User: The target is a DUF5615 domain-containing protein from Halobacteria, possibly just one domain of it.

Target sequence: MSYRVLVGENLDPQTALFLRNRGHDALHVSEVLGSGTEDDAIAKYAREQEYVILTNDRDFVALERTHELKVVLATDNDMPAHEIANTVDELAELVPESTDLGRVTWV

Starting nanobody, numbered sequentially: QVQLQESGGGLVQAGGSLRLSCAASGSIFSITGMGWYRQAPGKQREFVAISGARRTLYAGSVKGRFTISRDNAKNTVYLQMNSLEPEDTAVYYCNVVTRYTSYWGQGTQVTVSA

Predicted complex (target, then binder):
Amino acid sequence: MSYRVLVGENLDPQTALFLRNRGHDALHVSEVLGSGTEDDAIAKYAREQEYVILTNDRDFVALERTHELKVVLATDNDMPAHEIANTVDELAELVPESTDLGRVTWV
Amino acid sequence: QVQLQESGGGLVQAGGSLRLSCAASGSIFSITGMGWYRQAPGKQREFVAISGARRTLYAGSVKGRFTISRDNAKNTVYLQMNSLEPEDTAVYYCNVVTRYTSYWGQGTQVTVSA
């Protein structure tokens, strides 16, 4: 199965490329919203387009306006883009329906 | 033909602990993951924890309180649930993922009283 993934601006854009290469519908925020886009706009876009958010930004997860989203939180800030993508790919293999994810999933 | 035998559910006070187990038997091959989902009354089923080939993954709501482990020789997965809260009350379902399909247990009730 594949996920629809919106990769947060603090993560390497290569993460989205690696995810697309594995068959996911993945975009980096900069590809659709431009750099410096406010968190409210990012959350609105993800909600409207039904993306799971992939981010390392714990403050983003804490925002009240993100409570309706499915967020995958990358907890190791030193993890390279291909390892983040491998982890998300394994998550999608083991949990085929992203609707079964809770509000936050730690990877 | 795969059979899943779940056990370990029950009633416990908040702050308590339970240990769930699920043994898979039958024509089992190519297991890639073993884990747990839960469904509370009136809510959608949600992922809790799964032990994959390379990684163990947890829902954020249980991280640090629940620990998943496997005994691959017995095709058995365990869920140690500590610091239980009333919000953990649900039917917990064993899930076994193979290369070809997944299998679901019939569920075990966990009830956490305040």
């Amino acid at each position: 199965m594949s996920y629809r993934v919106l990769v947060g601006e603090n993560l390497d854009p290569q993460t989205a490329l690696f995810l697309r290469n594995r068959g996911h519908d993945a975009l980096h925020v900069s590809e659709v919203l431009g750099s410096g886009t406010e968190d409210d706009a990012i959350a609105k876009y993800a909600r409207e387009q039904e993306y799971v958010i992939l981010t390392n930004d714990r403050d983003f997860v804490a925002l009240e306006r993100t409570h309706e989203l499915k967020v995958v939180l990358a907890t190791d800030n030193d993890m390279p883009a291909h390892e983040i993508a491998n982890t998300v790919d394994e998550l999608a293999e083991l949990v085929p329906e992203s609707t079964d994810l809770g509000r936050v999933t730690w990877v | 033909q795969v059979q899943l035998q779940e056990s370990g559910g029950g009633l416990v006070q908040a702050g308590g602990s339970l240990r769930l187990s699920c043994a898979a038997s039958g024509s089992i091959f190519s297991i890639t993951g073993m884990g747990w989902y839960r469904q509370a009354p009136g809510k959608q089923r949600e992922f809790v924890a799964i032990s994959g080939a390379r990684r163990t993954l947890y829902a954020g709501s249980v991280k640090g309180r629940f620990t998943i482990s496997r005994d691959n020789a017995k095709n058995t997965v365990y869920l140690q649930m500590n610091s239980l809260e009333p919000e953990d009350t649900a039917v917990y379902y064993c899930n076994v993922v193979t290369r070809y399909t997944s299998y679901w247990g019939q569920g075990t009730q966990v009830t956490v009283s305040a």

How does the nanobody sit?

Model: All structures and effects here come from a prediction model, and real binding may differ. CDR2 lies along a target helix: binder A53, R54 and R55 hydrogen-bond to E90, R55 also forms salt bridges with E83 and E90, and I50 and L57 touch L94 and L91 respectively. In the framework, Y37, R45 and F47 gather around target D100, G60 pairs backbones with target V104, and K63 rests on target W106.

User: Summarise what T32V, I50F and A53V together do to binding.

Model: Predicted binding is greatly reduced. Binder T32 and I50 sit by target L94, and A53 bonds to E90, but the mutant has no reliable docking. Larger side chains may crowd the helix, though no single mutation can be blamed.

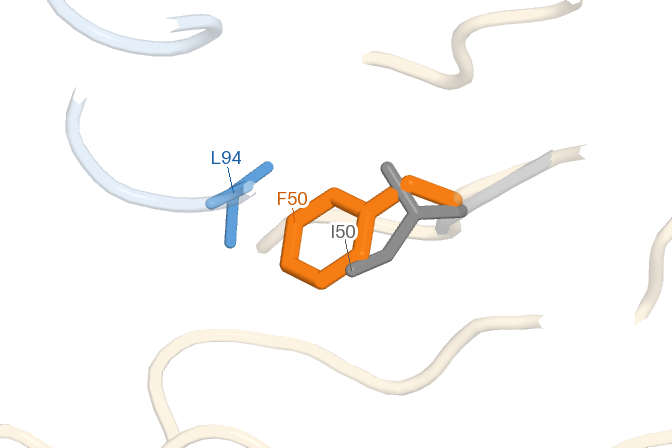
I50F near target L94, overlaid on the earlier pose, with the old side chain gray, the new one orange and target residues blue. Each close-up shows one of several predicted models, with close polar atoms joined by dashes; the text counts only contacts that most of the models share.

User: Is G33P with R55P and N95Y an upgrade or a downgrade?

Model: A large predicted downgrade, again without a dependable pose. Binder G33 and N95 only graze target L94, while R55 grips E83, T87 and E90. Proline restricts the backbone and lacks an amide hydrogen, so either proline could distort its loop.

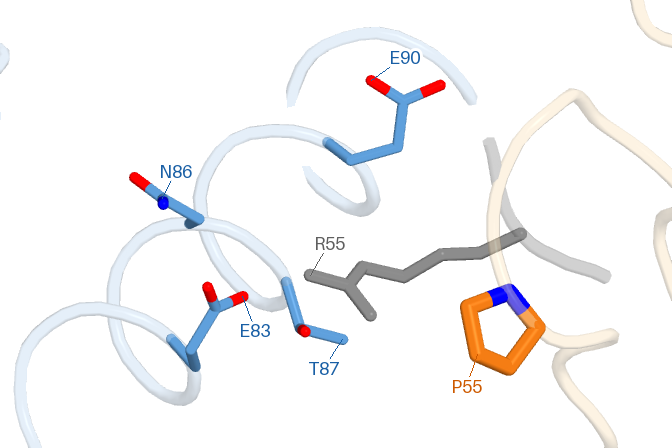
R55P with target E83, N86, T87 and E90.

User: Would R55T alone be a step backward?

Model: No, in the model it is more like standing still. Threonine gives up the salt bridges but hydrogen-bonds to target E90, and binder V97 now touches target L94. Arginine's charge appears dispensable here, and the starting design stays.

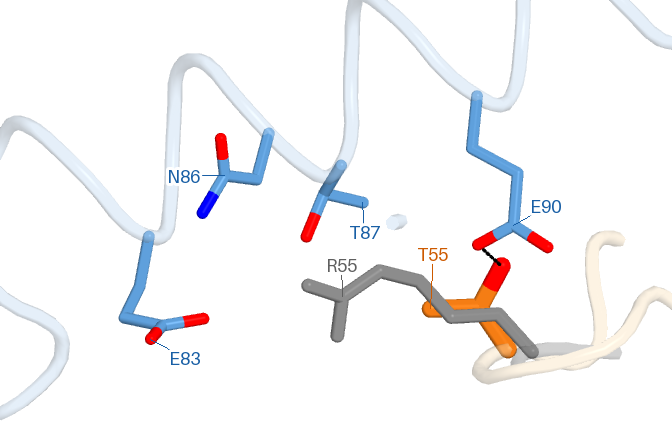
R55T with target E83, N86, T87 and E90.

User: What happens to binding with G52A, R55L and L57W?

Model: It is expected to deteriorate sharply, and no convincing pose emerges. Binder G52 lies near target E90 and L94, and L57 against L91, so added bulk may not fit. Leucine also lacks R55's polar group, but these effects cannot be separated.

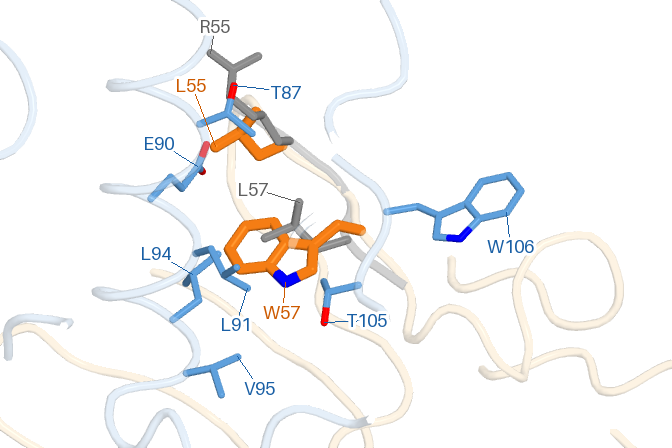
L57W and R55L overlaid on the earlier pose, near target T87, E90, L91 and L94.

User: What is the binding consequence of T32I with S102R?

Model: Enhanced predicted binding, making this the best design so far. In CDR1, threonine only brushes target L94, whereas isoleucine presses against E93 and L94. In CDR3, serine has no lasting contact, while arginine reaches the backbone of target L94 and lies against P96. Either or both could explain the gain.

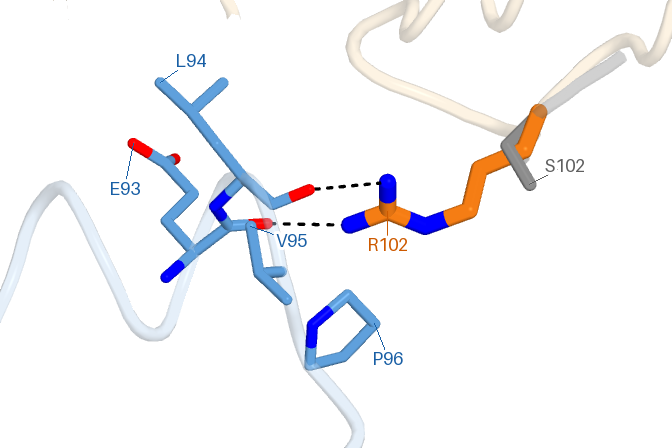
S102R with target E93, L94, V95 and P96.

User: On that new design, is I32V with I50L an upgrade or a downgrade?

Model: A predicted downgrade. The shorter valine hardly reaches target E93 and L94. L50 keeps the L94 contact, and binder Y37 gains a bond to that residue's backbone. Looser packing at 32 is a plausible cause, though I50L may contribute.

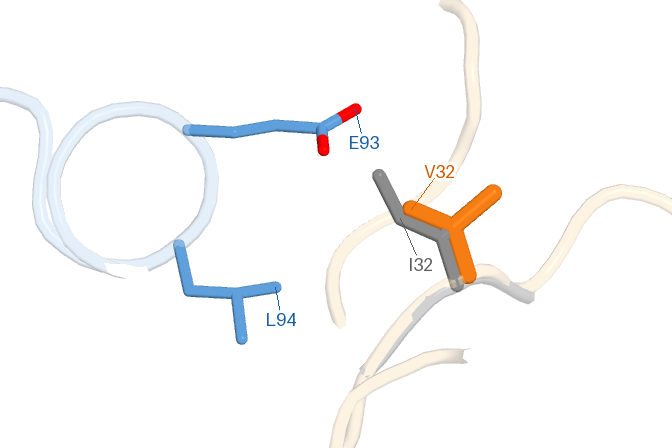
I32V with target E93 and L94.

User: Would A53V with R55I set the binder back?

Model: Yes, modelled binding worsens. V53 keeps the backbone bond to target E90. I55 trades arginine's salt bridges and hydrogen bond for nonpolar contact with E90, L91 and L94, while binder I32 loses its hold on L94. The new packing apparently fails to cover the losses.

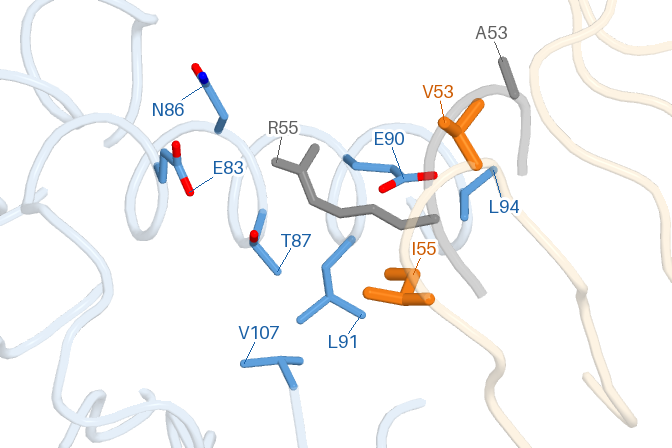
R55I and A53V near target E83, T87, E90, L91 and L94.

User: How does binding respond to Y58F, A59P and R102H?

Model: It is predicted to deteriorate. Binder position 58, which pairs backbones with target W106 in the best design so far, loses that bond, perhaps because the neighbouring proline constrains the chain. H102 still touches target P96 but no longer bonds to L94. Binder F47 gains contact with T105, while I32 slips off L94.

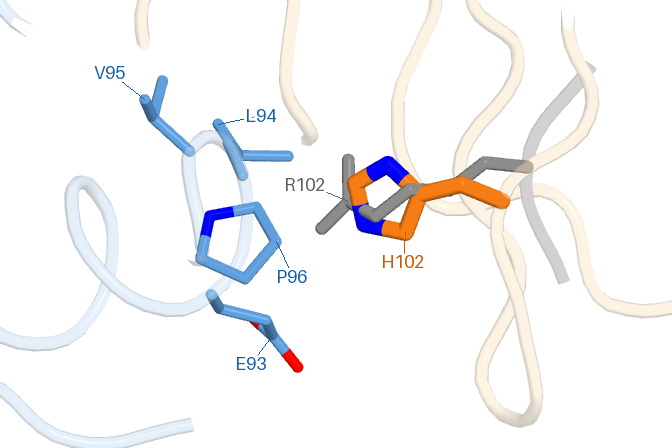
R102H with target E93, L94, V95 and P96.

User: Sum up the effect of R102D alone.

Model: Reduced binding, by prediction. Aspartate is short and cannot donate arginine's hydrogen bond to the target L94 backbone, and it scarcely reaches P96. Its negative charge may also suit this acidic region poorly.

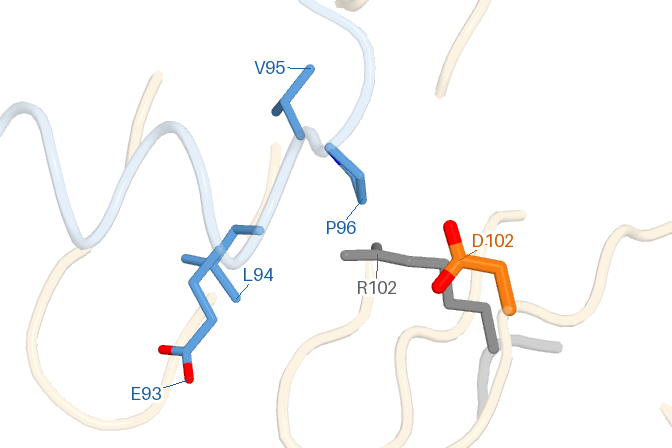
R102D with target E93, L94, V95 and P96.

User: Is A53S with R55F an upgrade or a downgrade?

Model: Neither; the model shows a sideways move. F55 replaces polar bonds with packing on target T87, E90, L94 and V107, and S53 loses the backbone bond to E90. The nanobody shifts, breaking the bonds from binder R45 and F47 to target D100. Gains and losses seem to cancel, so neither mutation is kept.

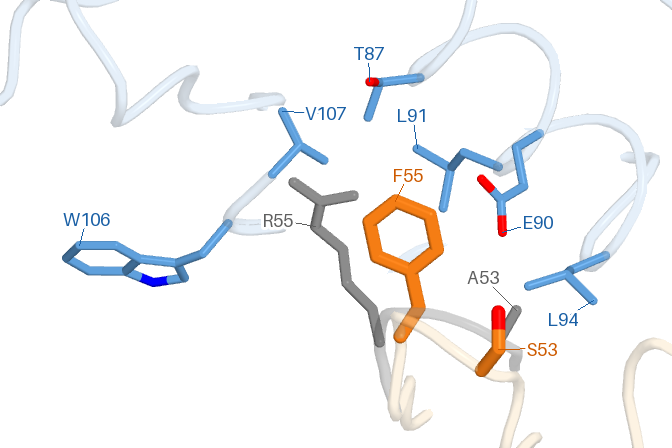
R55F and A53S near target T87, E90, L94 and V107, with the old binder overlaid on the new pose.

User: Would R54W with R55S be a step backward?

Model: No, predicted binding holds steady, and the pair is not adopted. W54 keeps the backbone bond to target E90 and adds packing there. S55 loses the salt bridges but hydrogen-bonds to E90, much as threonine does.

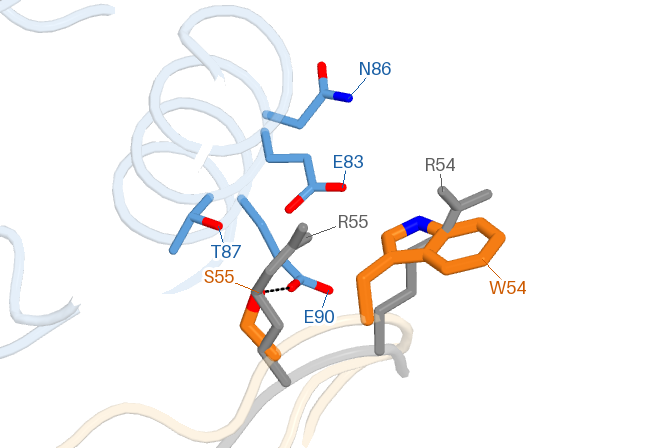
R55S and R54W with target E83, N86, T87 and E90.

User: What happens when the binder carries only R54S?

Model: Binding is expected to stay level, so R54 remains. This position bonds to target E90 through its backbone, which serine supplies equally well. That probably explains its tolerance of very different side chains.

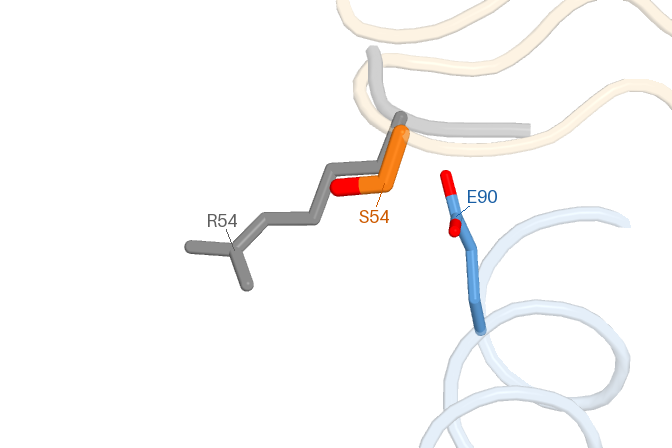
R54S with target E90.

User: Summarise the consequence of T56D, L57F and T101A.

Model: Enhanced computed binding, and all three are carried forward. Where binder L57 rests on target L91, phenylalanine spreads across T87, E90, L91, L94 and V107. Positions 56 and 101 make no lasting target contact before or after. Filling this largely hydrophobic patch is the likeliest cause, though L57F is not tested alone.

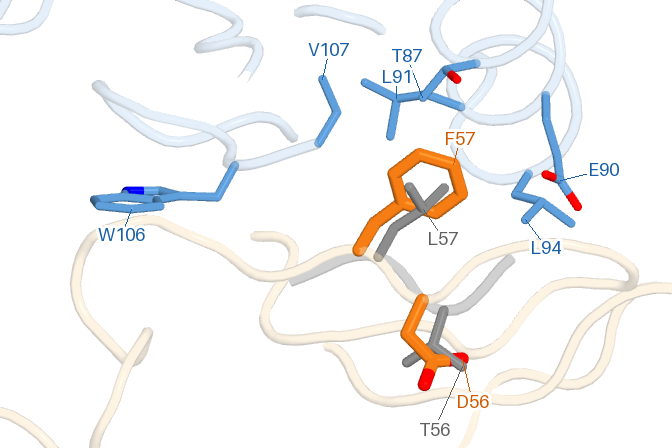
L57F and T56D near target T87, E90, L91, L94 and V107.

User: From there, is F57M an upgrade or a downgrade?

Model: A predicted upgrade, giving a new best design so far. Methionine keeps target E90, L91 and V107 but releases T87 and L94. Meanwhile binder R54 gains contact with target N86, and R55 with M79. A flexible side chain may let CDR2 settle better, so fit seems to matter more than coverage.

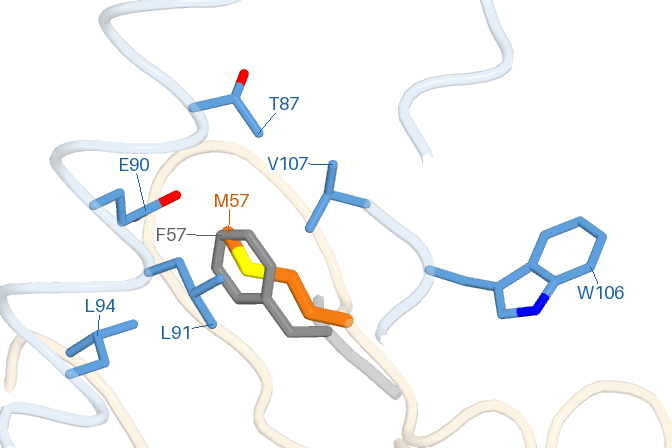
F57M with target T87, E90, L91, L94 and V107.

User: Would R102D be a step backward in this design?

Model: Yes, predicted binding worsens again. Arginine here bonds to the backbones of target E93 and L94 and leans on P96, while aspartate only skims P96. The new contacts of binder R54 and R55 also disappear. The repeated result supports a long hydrogen-bond donor at 102.

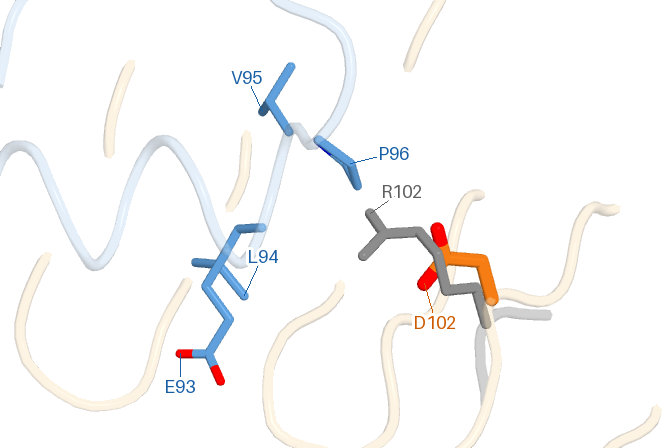
R102D with target E93, L94, V95 and P96.

User: What happens to binding with R55L and N95M?

Model: It falls steeply in the prediction. Binder R55 by now forms a salt bridge with target D76 and touches M79 and T87; leucine keeps only T87, and binder R54 loses N86. M95, like asparagine, just grazes target L94. The lost bridge may matter, but earlier designs tolerate losing R55, and the contacts reveal little about N95M's share.

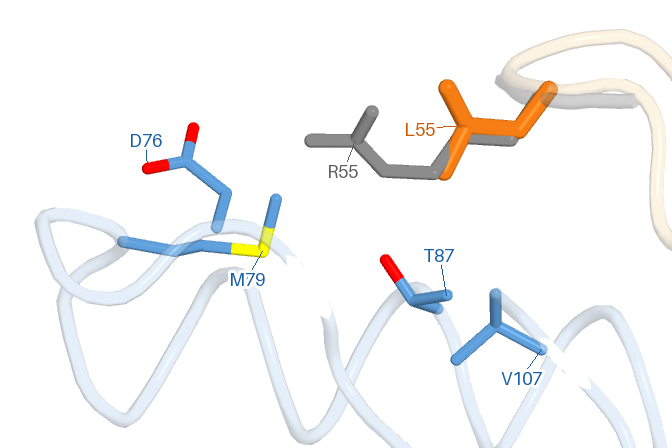
R55L with target D76, M79, T87 and V107.

User: Which design is best overall?

Model: The F57M mutant, which differs from the start by T32I, T56D, L57M, T101A and S102R. Its predicted binding is far better, and its interface is modelled with confidence.

Final sequence: QVQLQESGGGLVQAGGSLRLSCAASGSIFSIIGMGWYRQAPGKQREFVAISGARRDMYAGSVKGRFTISRDNAKNTVYLQMNSLEPEDTAVYYCNVVTRYARYWGQGTQVTVSA

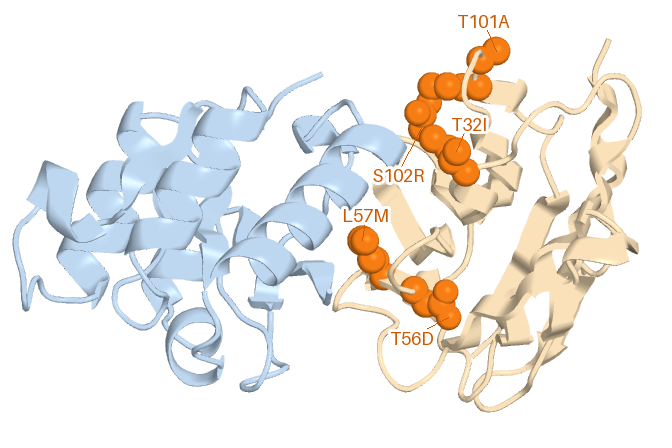
The whole final complex, with the target pale blue, the binder pale orange and the side chains that differ from the start as orange spheres.

User: What does this target want from a binder?

Model: The predictions favor nonpolar cover for the helix face around target L91 and L94. At binder 57, flexible methionine beats phenylalanine, and the best design has isoleucine at 32 and 50, with V97 also against L94. At 102 they favor arginine, which reaches the backbone at the helix's end.

Binder 53 and 54 hold target E90 through their backbones, and 54 accepts small or large side chains. Position 55 tolerates small polar residues in earlier designs, although the final one uses arginine to reach target D76. The best design also keeps Y37, R45 and F47 around target D100, and the backbone pairing of Y58 and G60 with target W106 and V104.

The clearest thing to avoid is aspartate at 102. Prolines at 33, 55 or 59, leucine or isoleucine at 55, valine at 32 or 53, and bulky aromatic substitutions such as I50F and L57W all appear in mutants predicted to bind worse, but only alongside other mutations, so those warnings are less certain.